Mutating a minibinder against a fungal DRBM domain

The target is a DRBM (double-stranded RNA-binding motif) domain-containing protein from Agaricomycetes fungi, and the sequence may represent just one domain. Its binding site is formed mainly by helices and neighbouring loops.

Target sequence: MSKTGGTSGLNNYLQNNGLLSALSWKDSTSGPRNAPTWTSVCKINGEERGTGTGTHKHIARDNAADAALKSLTEESAS

Starting binder, 82 residues: SPREEEVIFDVLDLAYDKLQKASGIISSEEFEKAYEFIDSVARLSDEERRAAFEEYAASVSPELAKVILEIGRDFEEGLAKV

The two are predicted to dock like this:
Amino acid sequence: MSKTGGTSGLNNYLQNNGLLSALSWKDSTSGPRNAPTWTSVCKINGEERGTGTGTHKHIARDNAADAALKSLTEESAS
Amino acid sequence: SPREEEVIFDVLDLAYDKLQKASGIISSEEFEKAYEFIDSVARLSDEERRAAFEEYAASVSPELAKVILEIGRDFEEGLAKV
């Protein structure tokens, strides 16, 4: 299974662990309106688990999901 | 074109947001496949993309099909301006 952006991998992890309902996002923009920078924070049970940026919301969310997944899997592996 | 690419990315934001909101009523396999499907068809011609959306919607659960068809309309409306 190839990685098609971090959101898909995070969704799979959360569903397998019964945590999908705990997922929420905080999305914001900064910079010029015609070329904003998106920042997304992935929250699990209200806790910030990953942050990402991008030129569009889905890109920022994918990067935030990657960070969150790395954090979650590192926690469980130890 | 750069303008067309910008519109495609804007519509993708809408599409993935709708898919994420539906993630709780579909399986993780359906979510992943739909995510890949949307990415794969974004740059097709209007005719090809419409046909792809209709075909995909017919092959999935009714809940996902509704979301998929909404996304297909978002692509049509967004790219009609380019």

From binder helix 1, F9, L12, D13 and Y16 gather around target H56, K57 and H58, while D17 pairs with target R61. From helix 2, S28, F31 and Y35 meet target T7, S8, N11, N12, Q15 and D62. Below, residues belong to the binder unless labelled as the target's. All structures and binding effects come from a computer model, not from experiments.

1. D10I+D17E changes two aspartates in helix 1: D10 grazes target H56, and D17 forms a salt bridge with target R61. The pair is predicted to be strongly deleterious, so the starting design remains the running best. No reliable complex emerges, perhaps because the longer glutamate fits the bridge poorly or isoleucine suits the polar surroundings less well.

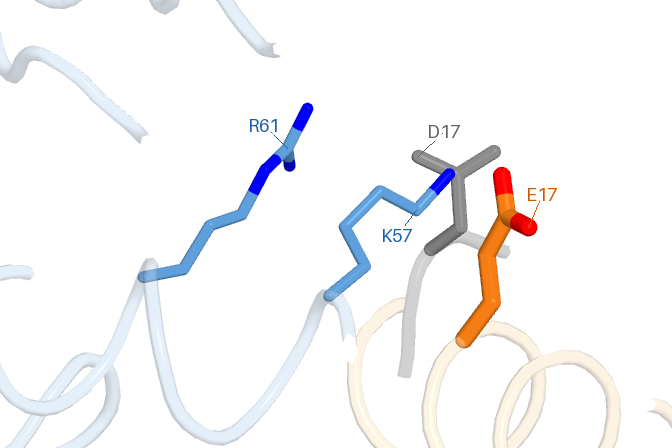
D17E beside target K57 and R61, with the old side chain gray, the new one orange and target residues blue. In every panel, a dashed line is a polar contact in that particular model; some don't hold up in repeat predictions, and the text doesn't count them.

2. G24L+E36K alters a helix 1 glycine that skims target L20 and a helix 2 glutamate near target M1 and S2. By the model, this candidate is more likely to bind, and it becomes the running best. L24 rests against target L20 and S21, K36 makes no lasting contact, and S23 loses a backbone hydrogen bond to target Q15. Added hydrophobic burial is a plausible cause, although neither mutation is tested alone.

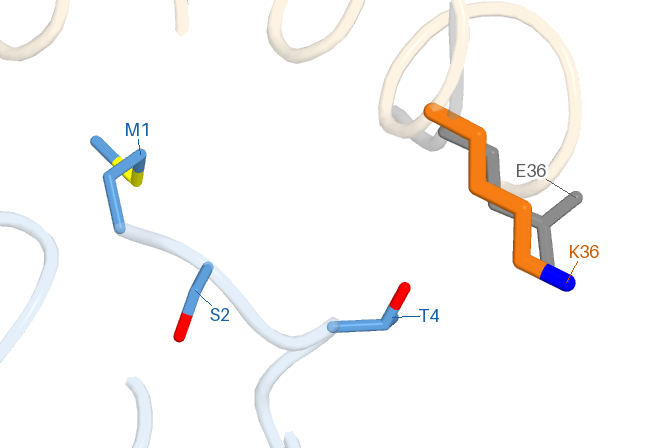
E36K with target M1, S2 and T4.

3. F9S+Y16H+F31L replaces three aromatics: F9 lies against target H56 and H58, Y16 against target H58, and F31 against target T7, S8 and N11. Predicted binding becomes far less likely, and the candidate is dropped. The model cannot place it confidently, possibly because both helices lose packing surface.

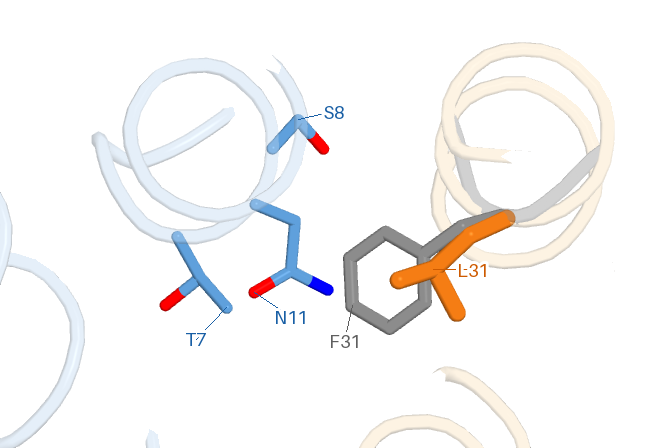
F31L overlaid on the earlier pose, with target T7, S8 and N11.

4. S27A+F31S+K36S changes the same F31, a loop serine brushing target Q15, and a lysine without a steady partner. The set is predicted to be highly deleterious and is discarded. No dependable pose results; serine may be too small to cover the surface under the phenyl ring.

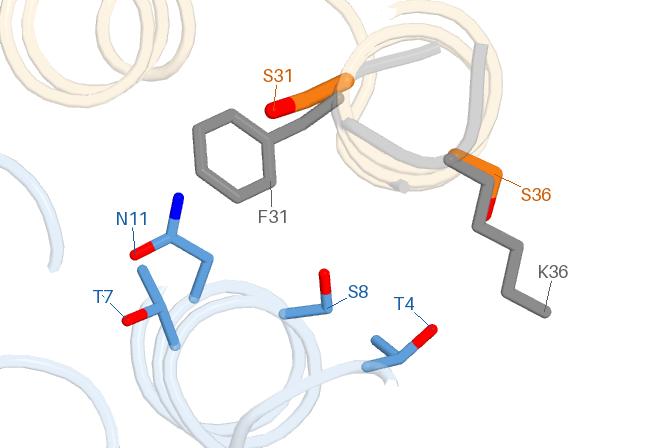
F31S and K36S overlaid on the earlier pose, with target T4, T7, S8 and N11.

5. F9A+L12F+I26M involves F9 and L12, which both contact target H58, and a loop residue just reaching target Q15. The model finds binding much less likely, and the running best stands. The binder's placement is uncertain, though shrinking one side chain and enlarging its neighbour could spoil the fit around the histidine.

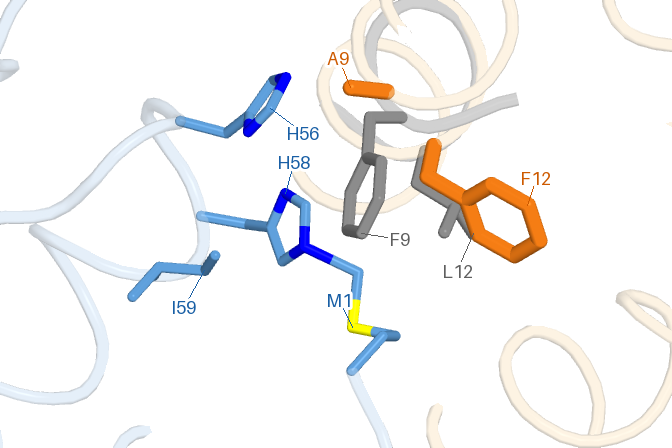
F9A and L12F overlaid on the earlier pose, with target M1, H56, H58 and I59.

6. In I26L+E32H+R43F, I26 lightly touches target Q15, E32 in helix 2 grazes target S8, and loop residue R43 has no steady contact. This candidate is rejected as strongly deleterious in the prediction. It yields no convincing complex, which such marginal contacts do not explain.

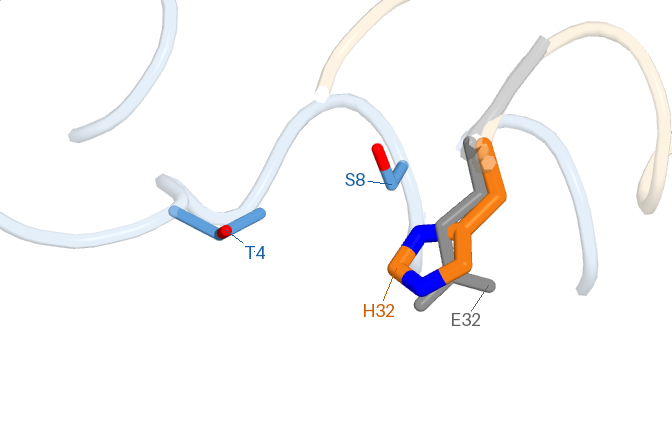
E32H overlaid on the earlier pose, with target T4 and S8.

7. F9W+D13E+Q20R enlarges three helix 1 residues. F9 covers target H56 and H58, D13 hydrogen-bonds to target H58 and the backbone of target K57 and H58, and Q20 skims target T7, N11, L23, W25 and R61. Binding is far less likely by the model, so none is kept. The pose is unresolved; one possibility is that an extra methylene pushes the position 13 carboxylate out of register.

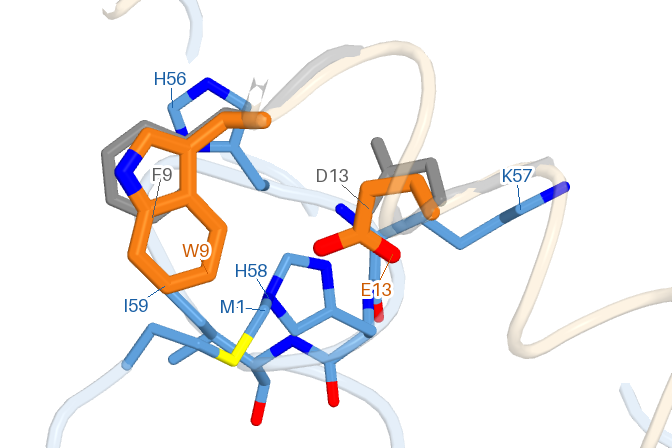
D13E and F9W overlaid on the earlier pose, with target M1, H56, K57, H58 and I59.

8. E6N+F9V changes F9 together with a helix 1 glutamate that hydrogen-bonds to target H56. The predicted effect is deleterious, and the running best is retained. N6 has no stable partner, and V9 reaches target H56 but not H58. Either loss might contribute.

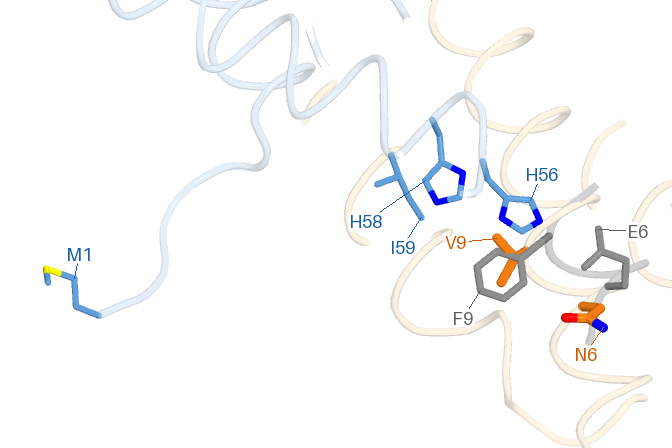
F9V and E6N with target M1, H56, H58 and I59.

9. S23F+D39M replaces a helix 1 serine bordering target N11 and L20 and a helix 2 aspartate without lasting contact. The model makes this candidate much less likely to bind, and it is set aside. No trustworthy pose is found, perhaps because phenylalanine crowds the target helix.

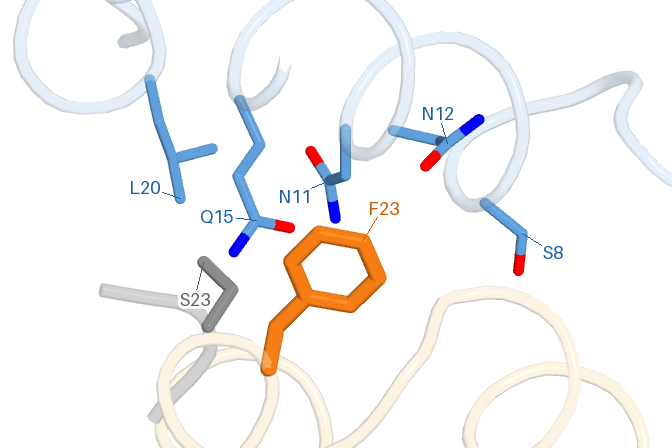
S23F with target S8, N11, N12, Q15 and L20.

10. F31Y+K36E adds a hydroxyl to the ring lying on target T7, S8 and N11, and returns the unpartnered K36 to glutamate. Predicted to be severely deleterious, the pair is dropped. The complex is poorly defined. Since the starting design accommodates E36, suspicion falls on the hydroxyl, which may lack room.

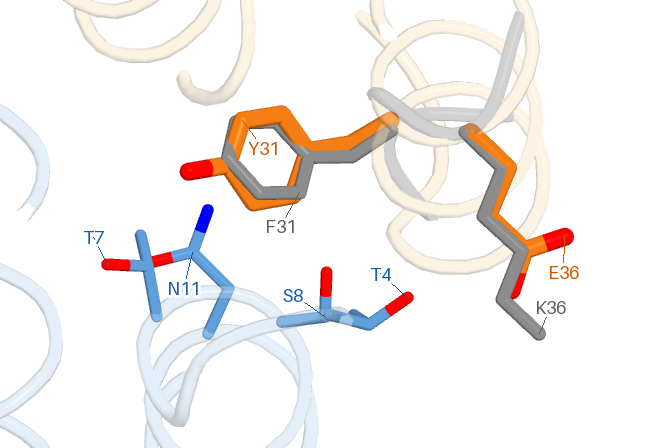
F31Y and K36E overlaid on the earlier pose, with target T4, T7, S8 and N11.

11. F9G+F37L removes the ring against target H56 and H58 and shrinks a helix 2 residue with no steady target contact. The combination is predicted to be strongly beneficial and becomes the running best. G9 only brushes the histidines and L37 stays off the interface, but E6 and I26 gain backbone hydrogen bonds to target H56 and Q15, respectively. Either mutation may let the helices settle differently against the target.

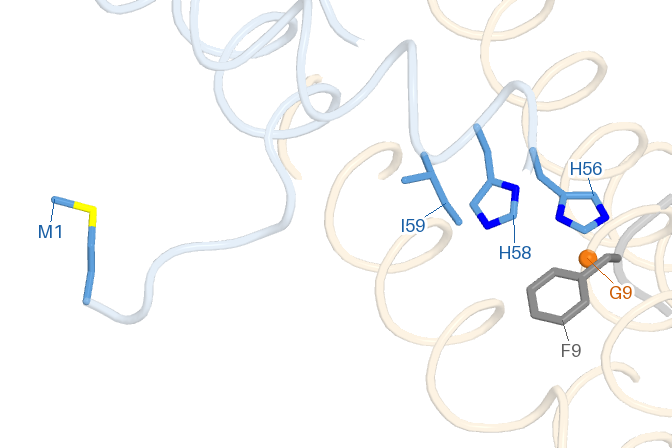
F9G with target M1, H56, H58 and I59.

12. E55R+E63V changes glutamates in helices 3 and 4, neither in regular contact with the target. The prediction is neutral, and the running best is unchanged. The new residues also lack partners, consistent with little effect, although E32 loses a hydrogen bond to target T4.

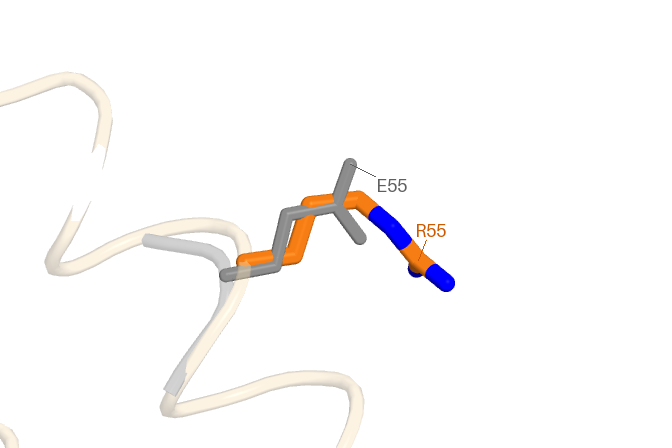
E55R, with no target residue close enough to draw.

13. E4R+S23A+I25K falls within helix 1, and of the three only S23 touches the target, lightly, at N11, Q15 and L20. Binding is more likely by the model, so all three carry forward. Their own contacts are unchanged, while Y35 gains packing against target D62, F31 leaves target T7, and E32 loses its bond to target T4. These shifts offer no clear explanation.

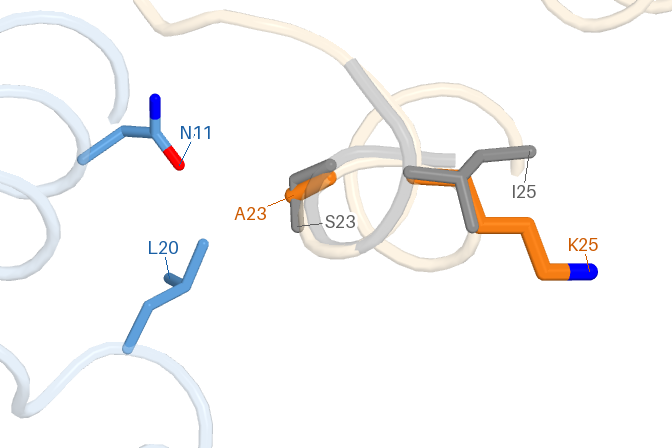
S23A and I25K with target N11 and L20.

14. G9Y+Q20F puts aromatics where G9 grazes target H56 and H58 and Q20 grazes target T7, L23, W25 and R61. A large deleterious effect is predicted, and neither is adopted. Y9 packs against both histidines and F20 against target L23 and W25, but E6 and D10 lose their hydrogen bonds to target H56. The added bulk may displace more useful polar contacts.

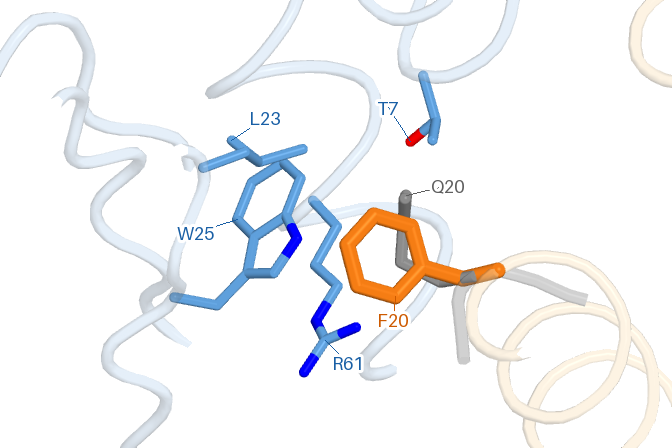
Q20F with target T7, L23, W25 and R61.

15. L24A+F31L trims the leucine on target L20 and S21 and the ring on target S8 and N11. The model rates binding far less likely, and the running best holds. A24 scarcely reaches target L20, L31 keeps only target N11, and Y35 disengages from target D62. New hydrogen bonds elsewhere apparently cannot offset the lost packing.

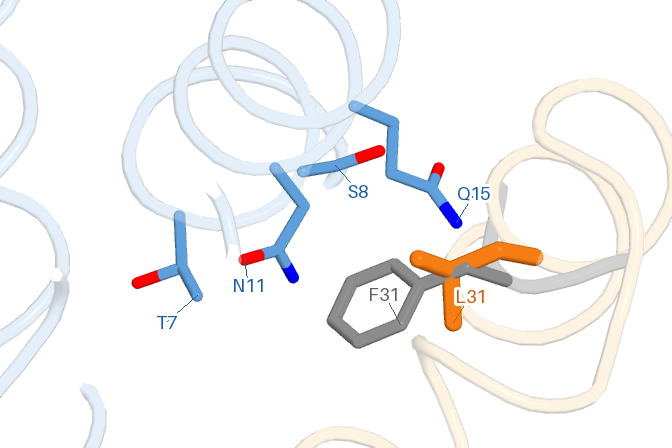
F31L with target T7, S8, N11 and Q15.

16. D13H+Q20A replaces the aspartate bonded to target K57 and H58 and the glutamine near target L23 and W25. This pair is predicted to be highly deleterious and is not kept. No reliable pose remains, plausibly because histidine cannot reproduce the carboxylate's hydrogen bonds, though the loss of Q20 may also matter.

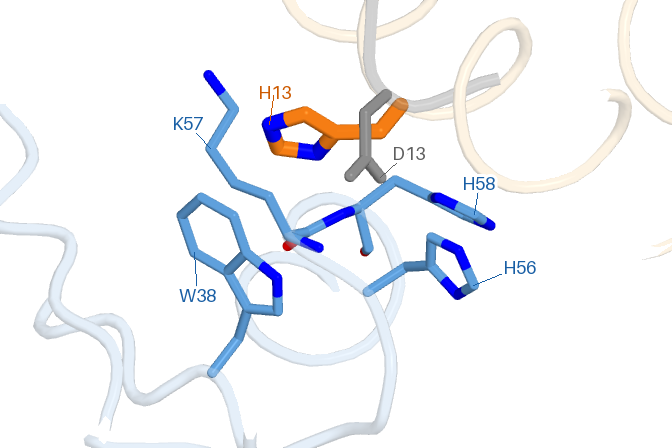
D13H overlaid on the earlier pose, with target W38, H56, K57 and H58.

17. G9M+Y35K changes the glycine beside target H56 and H58 and the tyrosine that contacts target S8 and hydrogen-bonds to target D62. Modelled binding is about as likely as before, so the running best stays. M9 lies against target H56, H58 and I59, while K35 hydrogen-bonds to target T7 and forms a salt bridge with target D62. These gains may balance losing the ring and the bond from E6 to target H56.

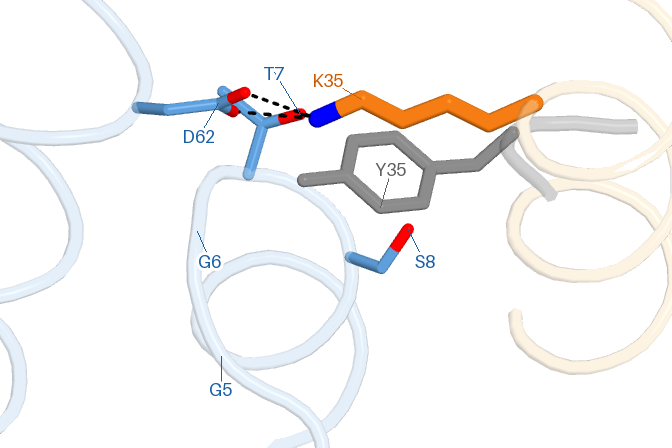
Y35K with target G5, G6, T7, S8 and D62.

18. Q20S+K36E shortens the glutamine skimming target T7, L23, W25 and R61 and reverses a charge now close to target S2 and K3. The candidate is far less likely to bind, by the model, and is discarded. Its pose is uncertain. The light contacts explain little, though Q20 may fill space that serine cannot.

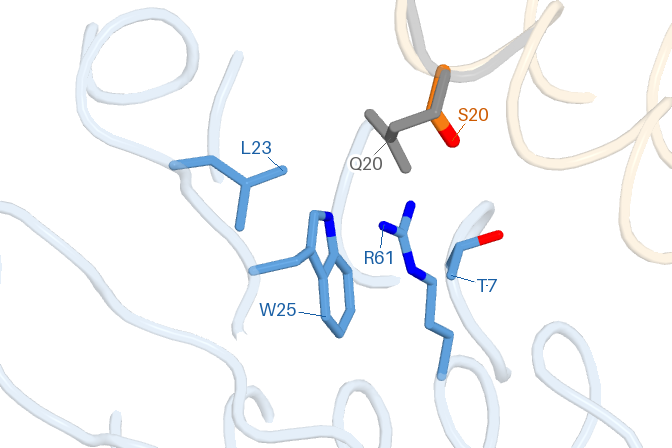
Q20S overlaid on the earlier pose, with target T7, L23, W25 and R61.

19. E6N+L24M alters E6, which has a backbone hydrogen bond to target H56, and L24, which rests on target L20 and S21. The pair is predicted to be neutral and is not carried forward. N6 keeps that bond and adds another to target H56, while M24 preserves the packing, suggesting that both are adequate substitutes here.

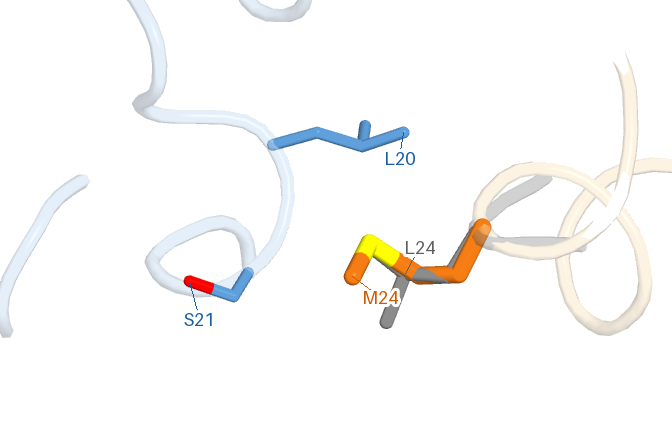
L24M with target L20 and S21.

The overall best is candidate 13, carrying E4R+F9G+S23A+G24L+I25K+E36K+F37L. It has a confidently predicted interface and is far more likely to bind than the starting design, by the model.

Final sequence: SPRREEVIGDVLDLAYDKLQKAALKISSEEFEKAYKLIDSVARLSDEERRAAFEEYAASVSPELAKVILEIGRDFEEGLAKV

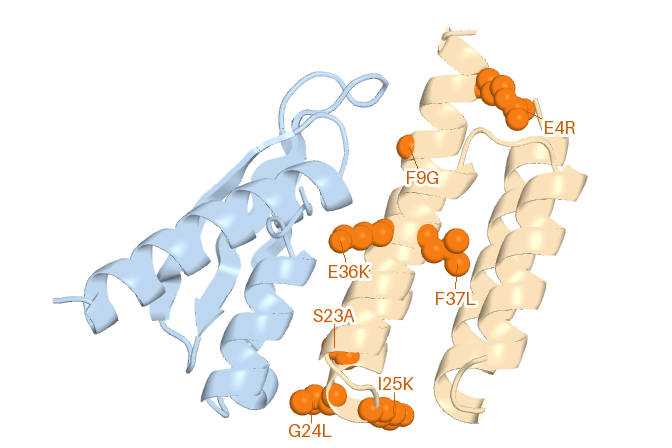
The final complex, with the target pale blue, the binder pale orange and side chains that differ from the start as orange spheres.

The predictions favor short acidic side chains along helix 1: D10 bonds to target H56, D13 to target K57 and H58, and D17 bridges to target K57 and R61. L12 and Y16 pack around target H58, and leucine or methionine at position 24 covers target L20 and S21. I26 and S28 hydrogen-bond to target Q15, with S28 also engaging target N12. Phenylalanine is the favored residue at 31, over target S8 and N11, while position 35 supplies a partner for target D62, either tyrosine or, alongside M9, lysine.

The predictions disfavor every candidate that replaces D13, D17, Q20 or F31, or puts a bulky ring at 23, although each also carries other mutations. Position 9 follows no simple size rule: glycine appears in the best design and methionine in a comparable one. Extra packing appears worth pursuing mainly where it preserves the polar contacts around target H56, K57 and H58.